# Tracing substitutions in a minibinder against the mannose-6-phosphate receptor

The target was an MRH domain of the human cation-independent mannose-6-phosphate receptor, and the starting design was a 92-residue minibinder.

Target sequence: ELCSYTWEAVDTKNNVLYKINICGSVDIVQCGPSSAVCMHDLKTRTYHSVGDSVLRSATRSLLEFNTTVSCDQQGTNHRVQSSIAFLCGKTLGTPEFVTATECVHYFEWRTTAACKK

Starting design: MAGKAEITLSDGREYVVFAWRDKENPNEYNLILRRKDDEDRRQAFYALEVDPETGEAELEFMGGSEGFDADDIVITPADVRRLLAVVEAALQ

Co-folded model of the target and the binder:
Amino acid sequence: ELCSYTWEAVDTKNNVLYKINICGSVDIVQCGPSSAVCMHDLKTRTYHSVGDSVLRSATRSLLEFNTTVSCDQQGTNHRVQSSIAFLCGKTLGTPEFVTATECVHYFEWRTTAACKK
Amino acid sequence: MAGKAEITLSDGREYVVFAWRDKENPNEYNLILRRKDDEDRRQAFYALEVDPETGEAELEFMGGSEGFDADDIVITPADVRRLLAVVEAALQ
Repeated sequence: ELCSYTWEAVDTKNNVLYKINICGSVDIVQCGPSSAVCMHDLKTRTYHSVGDSVLRSATRSLLEFNTTVSCDQQGTNHRVQSSIAFLCGKTLGTPEFVTATECVHYFEWRTTAACKK
Repeated sequence: MAGKAEITLSDGREYVVFAWRDKENPNEYNLILRRKDDEDRRQAFYALEVDPETGEAELEFMGGSEGFDADDIVITPADVRRLLAVVEAALQ
């Protein structure tokens, strides 16, 4: 059910729009053919993939996406990543932006799909 | 709004804590802990619940990175109180 859509999340503080497809690629040319999390920075009018379609990790509570983009501050070989934390909710919900720090873009998603059966 | 803090738990290890208030439950925080020295940057996701009548806090392991287990980070009751203090300060 979550796989049926491309989802949107907004960082209103920094004026950034994210498109997210947890089961494939988003349909946005500027983020490339294999982007699951596509960042549109409205201030700079640029697009960046911050999560590739091939998952780094997938558990019931966390989806983690890697990229090949270096985040090379401080002399370490960090890559840009995205992470979605799932919480049990009353509706299908939508992913919501939490923060972007240490090269990782964090989202939370309160959804019925995360509830115990 | 999210907060970031650092803490050394009773296991002697240093962690980075990312925390935010739960958007539906005002007495809950959502936490992601990551060991500072973990080259794989694995994450552990917790819910921190505060009883509004007593002020007591409980920590629930929600899951984590693939292959990560509830026993991979040992968190004592004293650690939970310390986590709450650090989270409240970071979200001020």

Every structure and every verdict on binding here came from prediction, not measurement.

The binder laid its strands and loops across the target's strands. In the middle, its Phe18, Trp20, Ile32 and Phe45 covered a largely nonpolar target patch that included Ala85, Leu87, Val98 and Tyr106. Around them, charged side chains paired with the target's Glu96, Glu102 and Arg110, while the backbone in and just after the binder's fifth strand hydrogen-bonded to target Ser57, Thr59 and Ser61. Each design was made from and compared with the reference, the best design up to that point.

## Design 1: Q43F

The binder's loop residue Gln43 hydrogen-bonded to the target's Glu64, Ser83 and Tyr106. Replacing it with phenylalanine was predicted to be severely damaging. The binder could no longer be placed reliably, leaving no new contacts to inspect. A bulky ring unable to form those hydrogen bonds probably suited this polar site poorly.

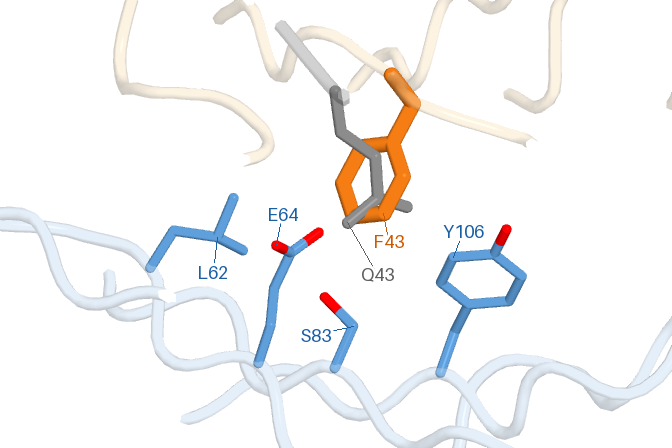
Q43F, with the old side chain in gray, the new one in orange, and target Leu62, Glu64, Ser83 and Tyr106 in blue. Each close-up shows one of several predicted models, with close polar atoms joined by dashes; some don't hold up in repeat predictions, and the text doesn't count them.

## Design 2: W20I

On the binder's second strand, Trp20 lay against target Val98 and Glu108 and hydrogen-bonded to the latter. Isoleucine here was highly damaging in the prediction. It still touched Glu108 but lost the hydrogen bond and the Val98 contact, suggesting that both the breadth of the indole ring and its NH mattered.

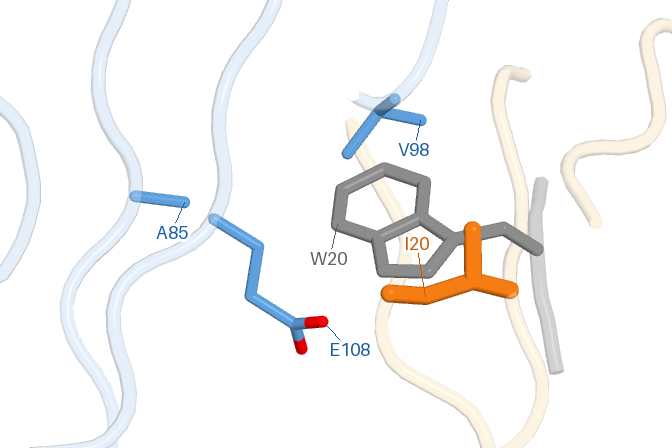
W20I beside target Ala85, Val98 and Glu108.

## Design 3: Q43P and F45Y

Proline replaced the binder's hydrogen-bonding Gln43, and tyrosine replaced Phe45, which rested on target Ala85 and Leu87 from the fourth strand. The pair was predicted to be very damaging, and no dependable model of the complex emerged. Lost hydrogen bonds or a hydroxyl pressed against nonpolar surface could have been responsible.

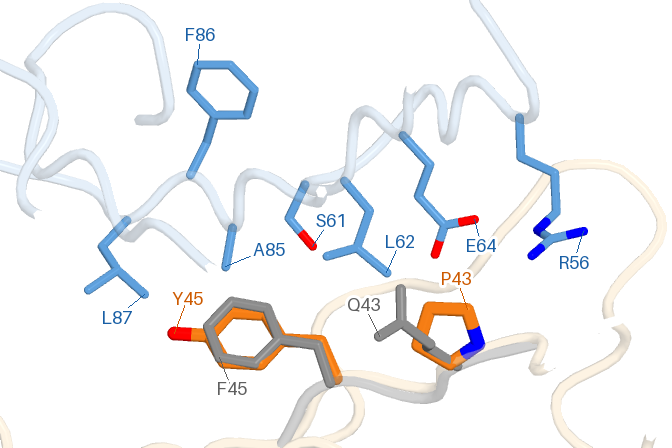
Q43P and F45Y with target residues including Leu62, Glu64, Ala85 and Leu87.

## Design 4: E24G and V80I

The binder's loop residue Glu24 formed a salt bridge with target Arg110, whereas its helix residue Val80 had no lasting contact with the target. Changing them to glycine and isoleucine was computed to be damaging. Gly24 hardly reached Arg110, and Ile80 stayed out of the interface. The missing charge pair was a plausible cause, although the helix substitution was not tested separately.

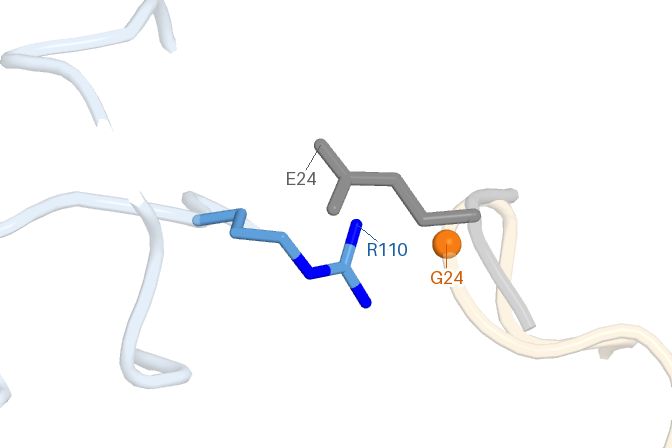
E24G next to target Arg110.

## Design 5: K4N and E24D

Lys4, on the binder's first strand, paired with target Glu102. It became asparagine, while Glu24, the partner of target Arg110, was shortened to aspartate. The prediction marked this combination as damaging. Asp24 kept its salt bridge, but Asn4 merely grazed target Thr101, pointing tentatively to position 4.

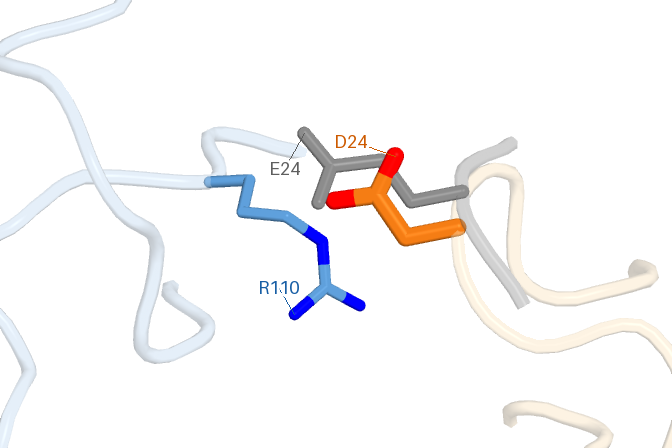
E24D next to target Arg110.

## Design 6: K4E and Q43P

This design reversed the charge of binder Lys4, beside target Glu102, and put proline in place of Gln43, which bonded to target Glu64, Ser83 and Tyr106. Together they were predicted to be damaging. Pro43 leaned on target Leu62 and Glu64 without hydrogen bonds, Glu4 only brushed target Thr101, and binder Arg34 also lost its bridge to Glu102. Either set of polar losses could have contributed. Because proline allowed a stable placement here, F45Y may have added to the harm in design 3.

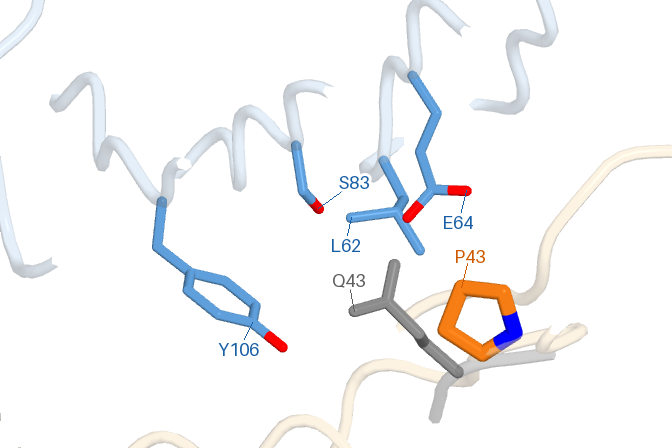
Q43P among target Leu62, Glu64, Ser83 and Tyr106.

## Design 7: F18V and G63E

Phe18, on the binder's second strand, touched target Thr101 and Tyr106, while Gly63, on the fifth, scarcely met target Ser61. Substituting valine and glutamate was predicted to be advantageous, and this design replaced the starting one as the reference.

Val18 retained the Tyr106 contact. Glu63 stretched along the target from Thr59 to Leu62, hydrogen-bonding to Thr59 and the backbone of Ser61, although binder Met62 lost its backbone bond to Ser61. Filling the space left by glycine seemed the likelier source of the gain, but neither substitution was tried alone.

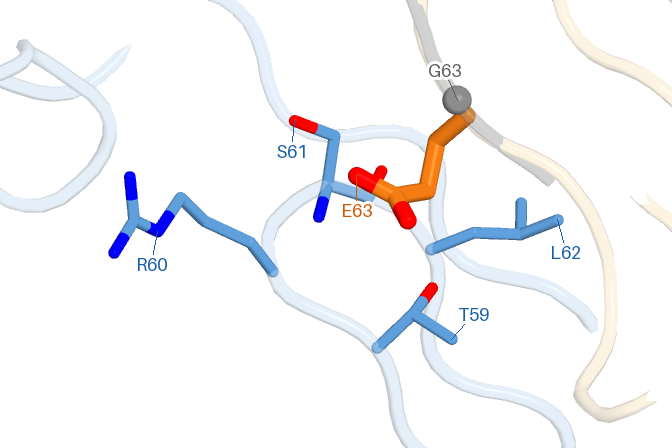
G63E alongside target Thr59, Arg60, Ser61 and Leu62.

## Design 8: V16N

Val16, also on the binder's second strand, made only glancing contact with target Glu102. Asparagine came out as slightly advantageous in the prediction and was carried forward. Its amide hydrogen-bonded to Glu102, probably giving the carboxylate a better neighbor than valine's methyl groups.

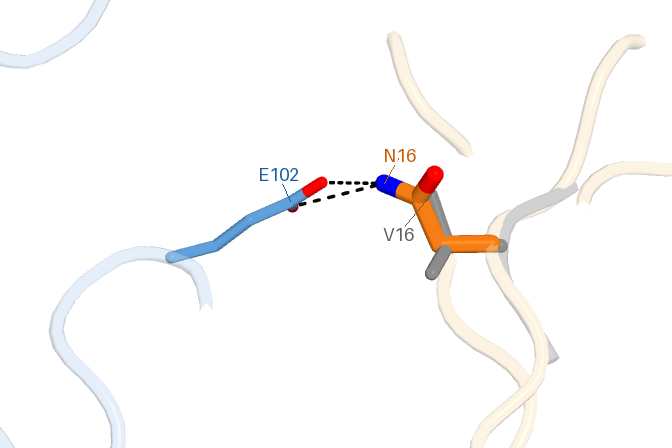
V16N beside target Glu102.

## Design 9: E63Q

Binder Glu63, which bonded to target Thr59 and the Ser61 backbone, was exchanged for its neutral counterpart. Glutamine was predicted to be tolerated, with essentially no change, so the reference kept glutamate. Gln63 covered the same surface and bonded to the target backbone at Arg60 and Ser61. Reach and hydrogen bonding apparently mattered more than charge.

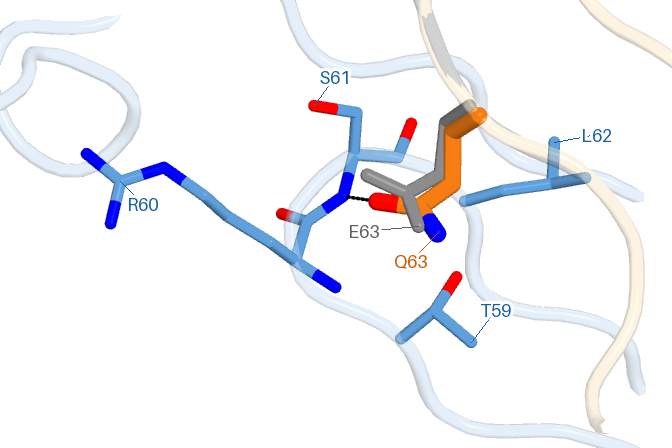
E63Q alongside target Thr59, Arg60, Ser61 and Leu62.

## Design 10: E66Y

The binder's loop residue Glu66 rested against target Ser57 and hydrogen-bonded to it through the binder backbone. By prediction, tyrosine was tolerated but neutral, and it was not kept. The backbone bond survived while the packing disappeared, suggesting that the glutamate side chain had contributed little.

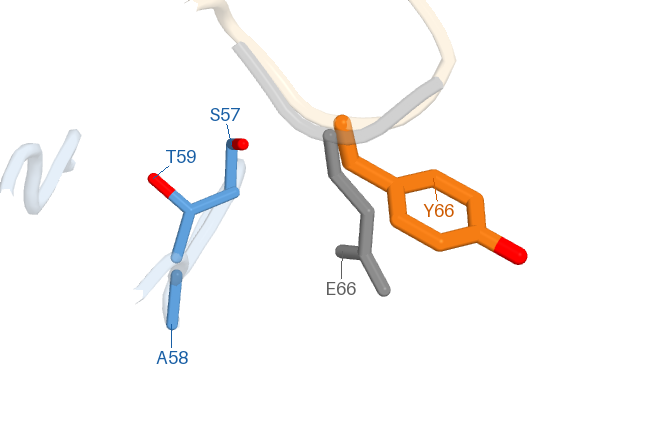
E66Y near target Ser57, Ala58 and Thr59.

## Design 11: K4I and E66P

In the reference, binder Lys4 now lay against target Thr101 without its original salt bridge, and Glu66 still met target Ser57. Isoleucine and proline at these positions were predicted to be slightly advantageous, and both entered the reference.

Ile4 kept the Thr101 contact, and Pro66 touched Ser57 without the backbone hydrogen bond. These contacts did not explain the gain. Isoleucine's preference for strands or proline's stiffening of the loop might have helped.

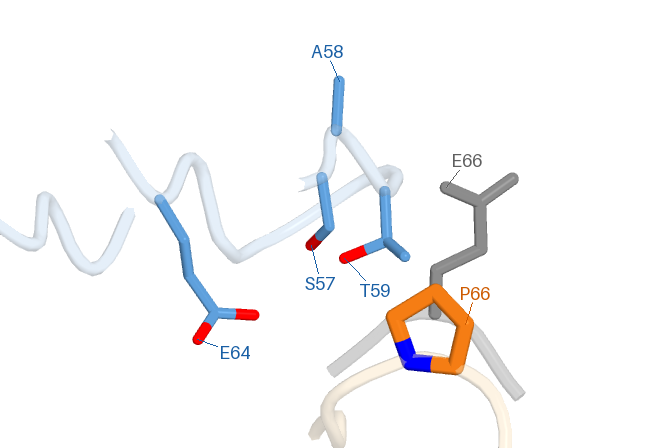
E66P near target Ser57, Ala58, Thr59 and Glu64.

## Design 12: R41V and E63A

From a binder loop, Arg41 hydrogen-bonded to target His78 and the backbone of Arg79 and Glu102, while binder Glu63 engaged target Thr59, Ser61 and Leu62. Shortening them to valine and alanine was predicted to be damaging. Val41 touched target His78 and Gln81, and Ala63 reached only Ser61. Both had lost their side-chain hydrogen bonds, a likely cost that could not be divided between them.

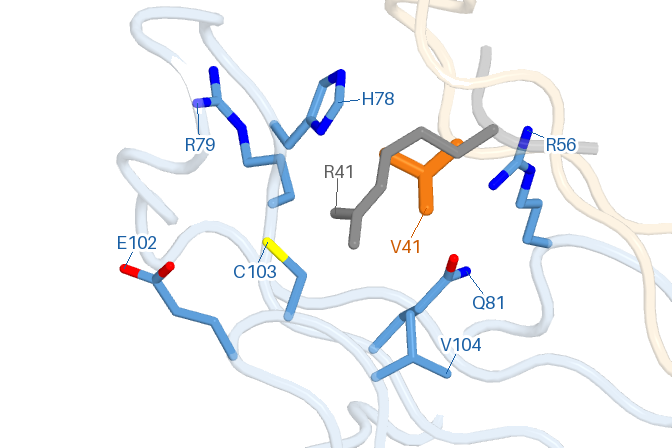
R41V with target residues including Arg56, His78, Arg79, Gln81 and Glu102.

## Design 13: E39T and Q43H

Two binder loop residues changed: Glu39, with no consistent target contact, became threonine, and Gln43, now bonded only to target Ser83, became histidine. The computed effect was damaging. Thr39 skimmed target His78, while His43 bonded to target Glu64 and Tyr106 and touched Val104. The Ser83 bond vanished, as did those from binder Arg34 to target Tyr106 and binder Asp40 to target Arg56. These losses may have outweighed the new contacts.

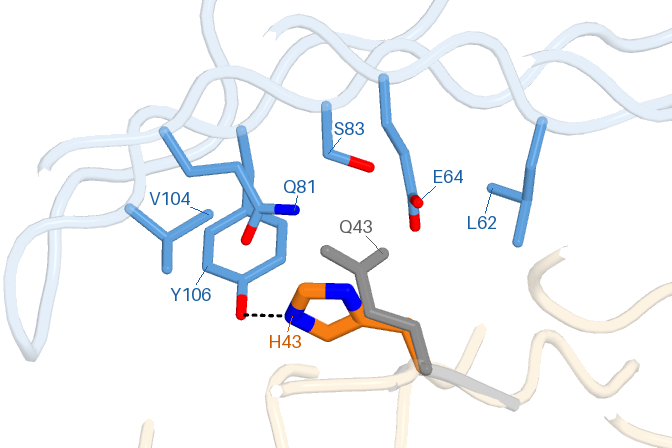
Q43H among target residues including Glu64, Ser83, Val104 and Tyr106.

## Design 14: N16R and Q43T

Binder Asn16 and Gln43, hydrogen-bonded to target Glu102 and Ser83 respectively, became arginine and threonine. This pair was predicted to be damaging. Arg16 formed a salt bridge with Glu102, and Thr43 bonded to target Arg56 and Glu64. Yet the hydrogen bonds lost in design 13 disappeared again, hinting that glutamine supported the surrounding polar network, although Arg16 could also have been responsible.

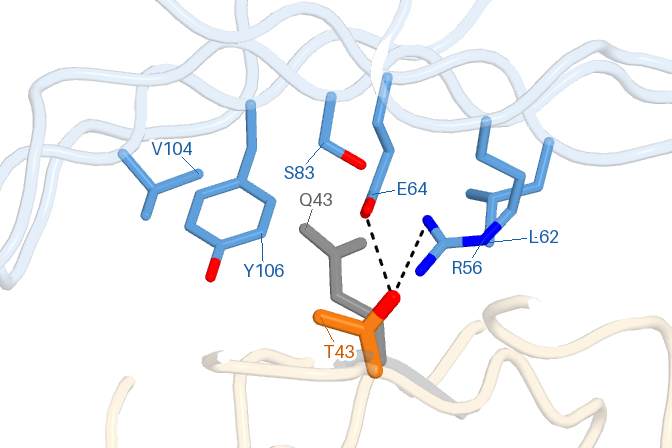
Q43T among target residues including Arg56, Glu64, Ser83 and Tyr106.

## The final design and what the target favored

Design 11 was the best overall, carrying K4I, V16N, F18V, G63E and E66P. Its predicted binding was far better than that of the starting design, and its interface was modelled with confidence.

Final sequence: MAGIAEITLSDGREYNVVAWRDKENPNEYNLILRRKDDEDRRQAFYALEVDPETGEAELEFMEGSPGFDADDIVITPADVRRLLAVVEAALQ

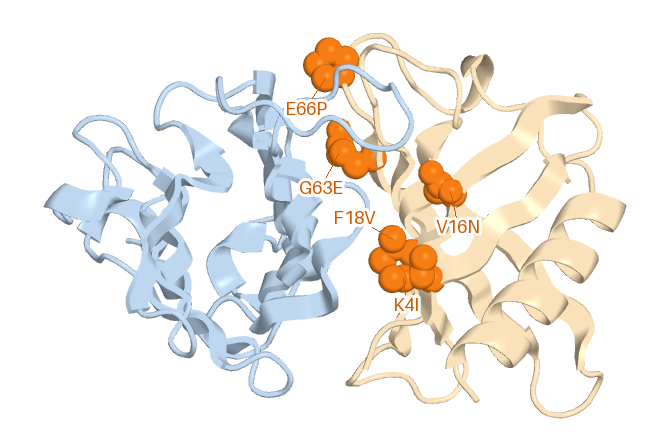
The final complex, with the target in pale blue, the binder in pale orange and side chains that differ from the start as orange spheres.

The predictions favored a nonpolar center surrounded by well-placed polar groups. Single substitutions argued most strongly for keeping the binder's Trp20, a broad ring with a hydrogen-bond donor over target Val98 and Glu108, and its Gln43, a flexible amide by target Ser83. Paired substitutions gave less direct support to binder Phe45 over target Ala85 and Leu87, an acidic residue at 24 facing target Arg110, and the long reach of Arg41 toward target His78.

At the binder's edges, the predictions favored glutamate or glutamine at 63, together with valine at 18. They slightly preferred asparagine at 16 and the pairing of isoleucine at 4 with proline at 66. They weighed against shrinking Trp20, stripping side-chain hydrogen bonds from positions 41 and 63 together, and every design that replaced Gln43, even when the replacement made new contacts of its own.